# Side-chain requirements for a minibinder against a DUF4426 domain

The DUF4426 domain-containing protein from Gammaproteobacteria poses a problem of mixed chemistry. Its surface places aliphatic and aromatic side chains beside amides, carboxylates and backbone groups, so a binder must cover nonpolar area without stranding polar atoms that would otherwise bond to water.

Target sequence: MNLITTHLTRLLLSSTLLLSTTALAEQMISDGRYEIHYNAFNSSFITPEVAQLNNITRSKYRALVNVSVLKFEEDGSKTPVTAIVNGQVANLLGQAQQMEFQKIDEGNALYYIGSFRFTEEERLKISLEVQPDPNESPYNIEFEQTFYTD

Starting 94-residue minibinder: SWRYEIMKQLMLKAMLDAVKEAAKKFGLNFDMDEVKAKLLEKLNNAEFDPDKLFELPVDIEGTDKDGDFKYRLDFTLKYENGLITVTLEITELQ

This is the structural model for those sequences.
């Protein structure tokens, strides 16, 4: 969710347009036990060096889904935890791709990365199942996003 | 690092959204492909400290009801608890 506060003042003679806007981008869900962060973006956004180090394929027509899971500790801190992550991407006709997720472990941060193919200006529905505790039901996340080639 | 790339992606998205909303509210038109390209260049060449405010100025041409003008977009970003806050100030340049 983006919270934007915009303030405009335009001065005569010296045209200064002052717009103050605040955008708060949240890509997460939380239930007080776990906090799950997720986002999707073009694979070409990742620098070639970082992609190569993590065995990520960069392509004009390939996007990535990034997932990370934090667990709330008794002292209020949050620590990264492993999870079973599954995902699917479907177009408006219901044609679906399953995503295979790979883990990227950076010590103090832990991510799960899936990838999928898209075509120019394609609106896709992304569905994720994230299961930090194998003895409990997974968290279900659904969101839609339109992808453009860069 | 992967974390750094994710932070850049989130910052870029937030900044582009802020420009779109400001443009809509104040009747400005910018070439958003050019805005994105300039922002990416700055993000890829900048080092930012997640514990500090990050300022990012971009000069760009745009259009309002009176014609074409040059603008400075001044972004201030703060990363806190997994959230990115963006403040955008737009100044018309002479």
């Amino acid at each position: 969710m983006n919270l934007i506060t915009t303030h405009l003042t335009r001065l005569l003679l010296s045209s200064t347009l002052l717009l103050s806007t605040t955008a708060l981008a949240e890509q997460m869900i939380s239930d007080g036990r776990y906090e799950i962060h997720y986002n999707a973006f073009n694979s070409s956004f990742i620098t070639p060096e970082v992609a190569q180090l993590n065995n990520i394929t960069r392509s004009k027509y390939r996007a990535l889904v990034n997932v990370s899971v934090l667990k709330f500790e008794e002292d209020g801190s949050k620590t990264p935890v492993t999870a079973i992550v599954n995902g699917q991407v479907a177009n408006l006709l219901g044609q679906a791709q399953q995503m295979e997720f790979q883990k990227i472990d950076e010590g103090n941060a832990l991510y799960y990365i899936g990838s999928f193919r898209f075509t120019e200006e394609e609106r896709l529905k992304i569905s994720l199942e994230v299961q930090p505790d194998p003895n409990e039901s997974p968290y279900n996340i659904e969101f839609e996003q339109t992808f453009y080639t860069d | 690092s992967w974390r750094y790339e994710i932070m850049k992606q989130l910052m870029l998205k937030a900044m582009l959204d802020a420009v779109k909303e400001a443009a809509k509210k104040f009747g400005l038109n910018f070439d958003m492909d050019e805005v994105k390209a300039k922002l990416l260049e700055k993000l890829n060449n900048a080092e930012f400290d997640p514990d500090k405010l990050f300022e990012l100025p971009v000069d760009i041409e745009g259009t309002d009801k009176d014609g074409d003008f040059k603008y400075r977009l001044d972004f201030t970003l703060k990363y806190e608890n997994g959230l990115i806050t963006v403040t955008l100030e737009i100044t018309e340049l002479q």

The starting binder lays its first helix against target Phe41, Phe45, Val50 and Tyr111, while its third strand touches target Leu17 and Leu24. Each design alters the parent, meaning the best binder so far. All structures and outcomes here are computational predictions rather than experimental measurements.

## 1. Arg3Lys

Arg3Lys leaves computed binding essentially unchanged. In the binder's first helix, either residue rests against target Tyr111 and makes a backbone hydrogen bond with target Glu106. Neither contact seems to require arginine's guanidinium group. The parent is retained.

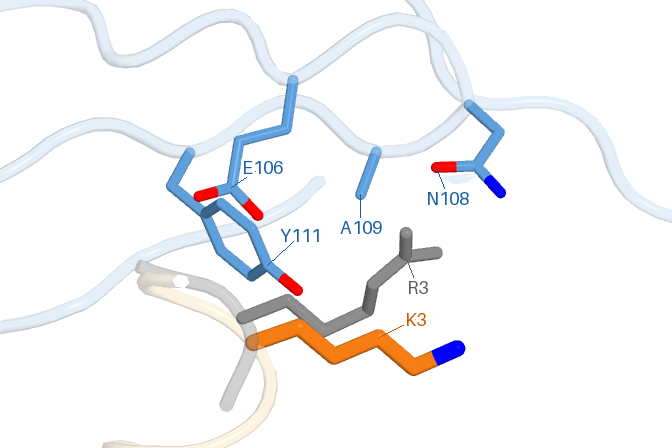
Arg3Lys near target Glu106, Asn108, Ala109 and Tyr111, with the old side chain gray, the new one orange and target residues blue. Only one of the repeated predictions is pictured each time, with dashes for its possible hydrogen bonds; a bond that most other predictions lack is treated as absent in the text.

## 2. Trp2Phe and Gly82Asn

With Trp2Phe and Gly82Asn, the design is predicted to bind better and becomes the parent. Phe2, in the first helix, keeps tryptophan's hydrophobic contacts with target Val50, Ile56, Ile104, Tyr111 and Ile113, but gives up Ile46, Leu64 and a hydrogen bond to Asn66.

In the binder loop before the third strand, Gly82 has no persistent partner. Asn82 hydrogen-bonds to the backbone of target Ala25 and Glu26 and lies against Glu26 and His37. This new polar anchor may explain the gain, although the two substitutions are not separated.

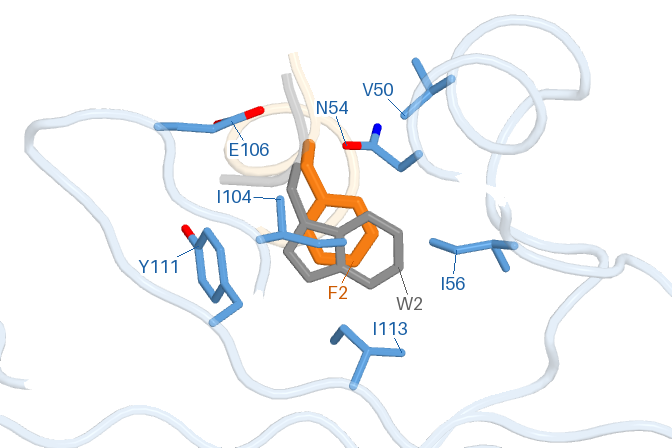
Trp2Phe among target Val50, Ile56, Ile104, Tyr111 and Ile113.

## 3. Gln9His

Gln9His ranks level with the parent, which stays. Histidine at this first-helix position preserves contact with target Phe41 and Phe45 but loses glutamine's hydrogen bond to target Asn39, while binder Phe2 picks up target Ile46. The bond appears dispensable, perhaps because the aromatic rings remain covered.

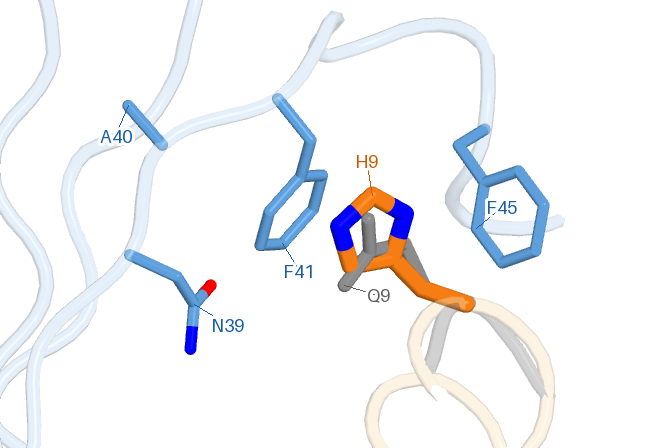
Gln9His beside target Asn39, Phe41 and Phe45.

## 4. Asn82Gly and Ile84Leu

Computed binding goes down with Asn82Gly and Ile84Leu, and both are discarded. Gly82 retains the main-chain bond to target Ala25 but loses the contacts with target Glu26 and His37. In the third strand, Leu84 reproduces isoleucine's contacts with target Ala23 and Ala25, though neighboring Thr85 loses its bond to target Thr22. The missing asparagine side chain is a plausible cause, but leucine's lower strand propensity could contribute.

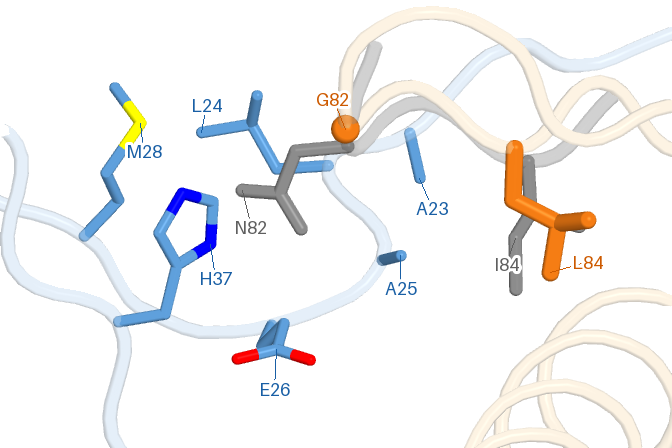
Asn82Gly and Ile84Leu near target Ala23, Ala25, Glu26 and His37.

## 5. Gln9His and Asp33Ser

Combining Gln9His with Asp33Ser makes no appreciable difference in silico, so neither is kept. His9 again touches target Phe41 and Phe45 without bonding to Asn39. Position 33, in the binder's second helix, has no lasting target contact as either residue. Binder Lys36 loses its salt bridge to target Asp150, apparently at little cost.

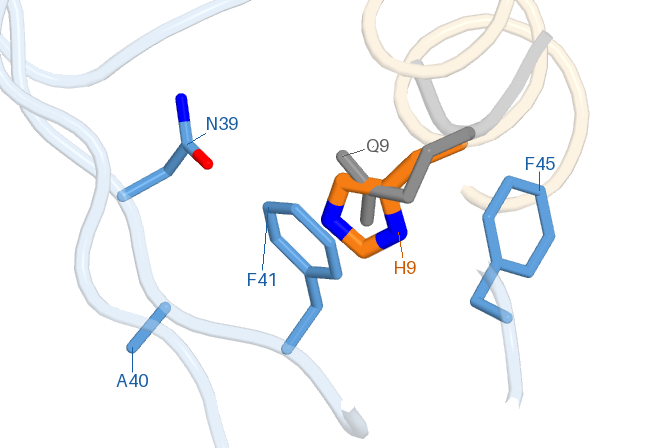
Gln9His with target Asn39, Ala40, Phe41 and Phe45.

## 6. Leu10Gln, Pro57Val and Glu89Gln

The design carrying Leu10Gln, Pro57Val and Glu89Gln underperforms in silico and is dropped. Gln10, in the first helix, stays against target Ala25 and Glu26 and adds a hydrogen bond to Glu26. Position 57, in the first strand, engages the target neither before nor after. Gln89, in the third strand, keeps target Thr16 but loses Leu18.

Binder Ile6, Ala22 and Phe26 also lose touch with target Tyr111, Leu19 and Leu18, respectively. The lost nonpolar contact may outweigh the new bond, but no single substitution can be blamed.

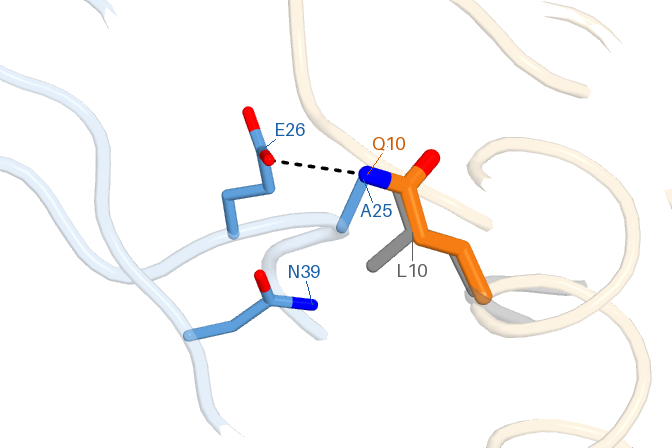
Leu10Gln beside target Ala25, Glu26 and Asn39.

## 7. Gln9His and Leu12His

Gln9His with Leu12His is predicted to bind about as well as the parent, which is retained. Both first-helix histidines meet target Phe45, suggesting that an imidazole can cover this ring much as leucine or glutamine does. The bond to target Asn39 disappears, as do salt bridges from binder Asp64 and Asp66 to target Arg10, without an evident penalty.

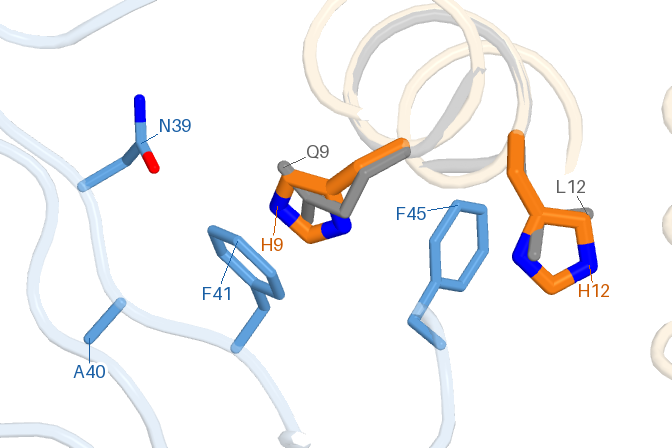
Gln9His and Leu12His near target Asn39, Phe41 and Phe45.

## 8. Leu12His, Asp74Lys and Glu89Gln

Together, Leu12His, Asp74Lys and Glu89Gln are predicted to strengthen binding, and all three are carried forward. His12 takes over leucine's contact with target Phe45, and Gln89 touches target Thr16 and Leu18 as glutamate does. Position 74, in the binder's second strand, makes no consistent target contact as either residue. The contacts do not explain the gain. Removing two carboxylates and adding an amine makes the binder less negative, which might matter, but that is conjecture.

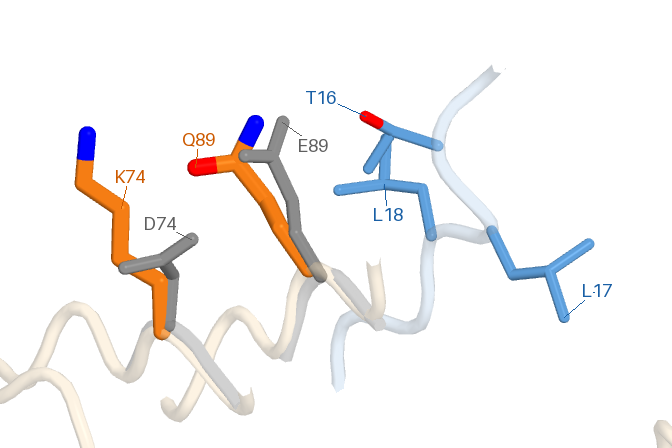
Glu89Gln and Asp74Lys, shown with target Thr16, Leu17 and Leu18.

## 9. Leu88Trp

Leu88Trp ranks lower and is not adopted. This third-strand position keeps its main-chain hydrogen bond to target Leu19, and the indole adds contacts with target Leu19, Ser20 and Thr21. However, binder Glu21 loses target Leu19, and binder Phe26 trades target Leu18 for Leu13. The bulky ring probably disturbs the fit between the first helix and the target strand.

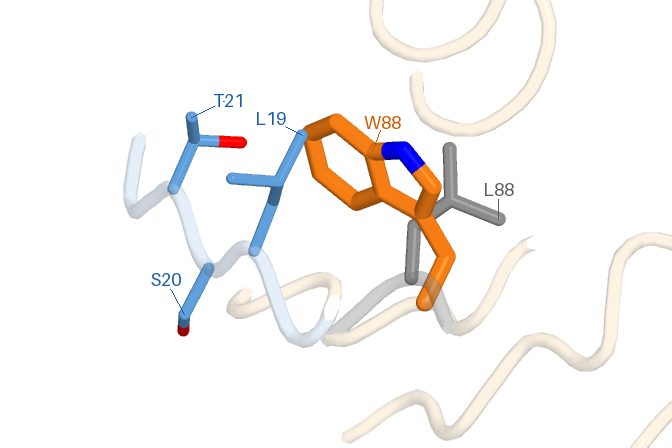
Leu88Trp alongside target Leu19, Ser20 and Thr21.

## 10. Gln9Asn and Leu10Ser

Computed binding holds steady with Gln9Asn and Leu10Ser, leaving the parent in place. The shorter Asn9 still meets target Phe41 and Phe45 but no longer bonds to Asn39. Ser10 gives up leucine's contact with target Glu26 and hydrogen-bonds to the backbone of target Ala25. This stretch of helix seems to tolerate smaller polar residues.

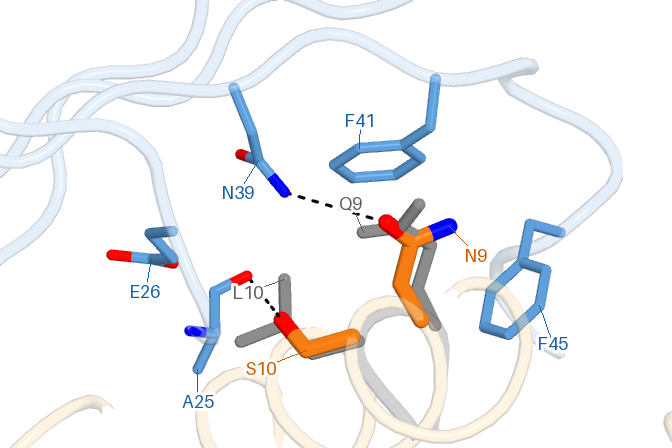
Gln9Asn and Leu10Ser near target Ala25, Glu26, Asn39, Phe41 and Phe45.

## 11. Ile6Tyr

Computed binding goes up with Ile6Tyr, which gives the new parent. Isoleucine, in the first helix, touches target Phe41, Asn66 and Tyr111. Tyrosine keeps these contacts and extends to target Glu26 and Asn39, hydrogen-bonding to both. As the only substitution, it can take the credit. It likely suits this mixed patch because its ring meets the aromatic residues while its hydroxyl can both donate and accept hydrogen bonds.

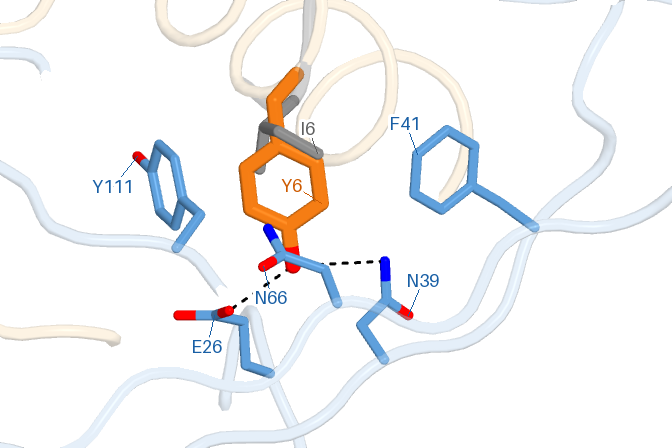
Ile6Tyr among target Glu26, Asn39, Phe41, Asn66 and Tyr111.

## 12. Asn82Gly and Gln89Glu

Asn82Gly with Gln89Glu is predicted to weaken binding, so the parent stands. Gly82 forfeits the asparagine's contacts with target Ala25, Glu26 and His37, and nearby binder Tyr79 and Leu83 lose target Ala25 and Thr22. Glu89 keeps target Leu18 and adds Thr16. The decline echoes design 4 and suggests that Asn82 secures this loop, although the restored negative charge could share responsibility.

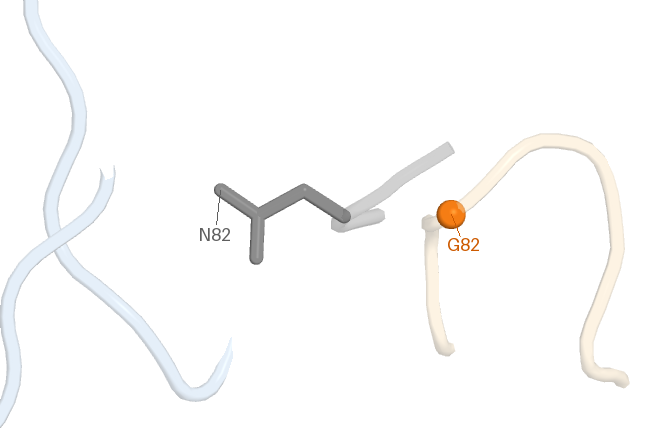
Asn82Gly, with the old binder laid onto the new pose and no target residue close enough to draw.

## 13. Phe2Ala

Phe2Ala is predicted to bind far worse and is rejected. The parent's ring sits among target Ile46, Val50, Ile56, Ile104, Tyr111 and Ile113, whereas the variant cannot be placed reliably on the target. A methyl group presumably leaves this hydrophobic pocket largely empty, depriving the helix of its anchor.

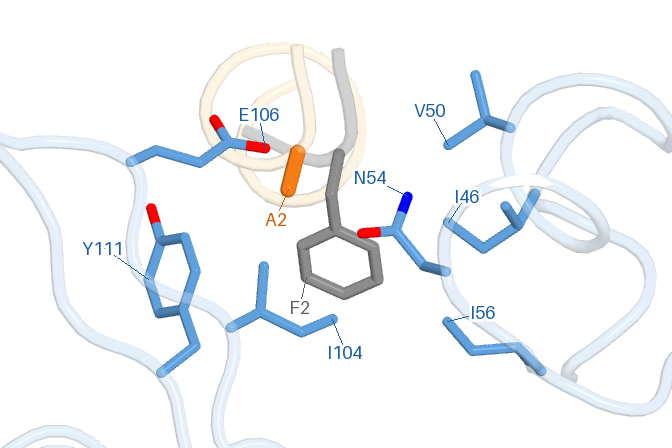
Phe2Ala laid onto the earlier design's pose, near target Ile46, Val50, Ile56, Ile104 and Tyr111.

## 14. Phe2Leu, Ile84Leu and Gln94Phe

With Phe2Leu, Ile84Leu and Gln94Phe, the design ranks far lower and is set aside. No dependable binding mode emerges, so the new contacts are unknown. In the parent, Phe2 occupies the hydrophobic pocket, Ile84 pairs with target Ala23, and terminal Gln94 has no regular partner. Leucine may fill the pocket less well than an aromatic ring, but the other substitutions confound this reading, especially as Ile84Leu also features in design 4.

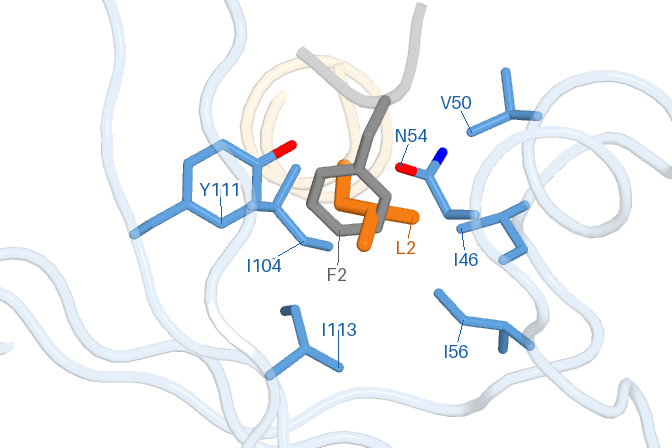
Phe2Leu near target Ile46, Val50, Ile56, Ile104, Tyr111 and Ile113.

## 15. Leu88Met

Leu88Met performs on a par with the parent in silico and is not retained. Methionine preserves the main-chain bond to target Leu19. Its flexible side chain, close to leucine in size, probably avoids the crowding inferred for tryptophan.

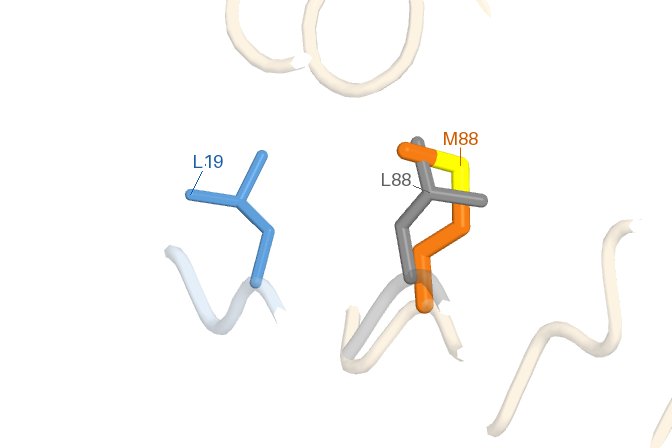
Leu88Met beside target Leu19.

## What the predictions favor

The best binder is design 11, which carries Trp2Phe, Ile6Tyr, Leu12His, Asp74Lys, Gly82Asn and Glu89Gln. It ranks far above the starting design, and its interface is modelled with confidence.

Final sequence: SFRYEYMKQLMHKAMLDAVKEAAKKFGLNFDMDEVKAKLLEKLNNAEFDPDKLFELPVDIEGTDKDGDFKYRLKFTLKYENNLITVTLQITELQ

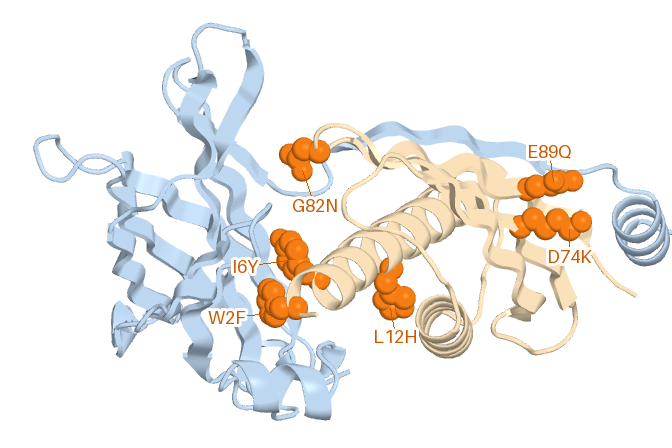
The final complex, with the target pale blue, the binder pale orange and side chains that differ from the start as orange spheres.

The predictions favor a binder that grips with both its first helix and its third strand. On the helix, position 2 calls for an aromatic ring in the pocket around target Val50, Ile56, Ile104 and Tyr111. Position 6 is best served by tyrosine, which links that aromatic region to target Glu26 and Asn39. Positions 3, 9, 10 and 12 are more permissive, with the residues tried at 9 and 12 all maintaining contact with target Phe45.

Along the strand, binder residues 84, 86, 88 and 90 pair through the backbone with target Ala23, Thr21, Leu19 and Leu17. Asparagine at 82 appears to fasten the adjoining loop to target Ala25 and Glu26, and position 88 accepts leucine or methionine. The clearest things to avoid are a small side chain at 2 and a bulky ring at 88. Leucine at 2 or 84 and glycine at 82 are also suspect, although the evidence against them comes only from combined substitutions.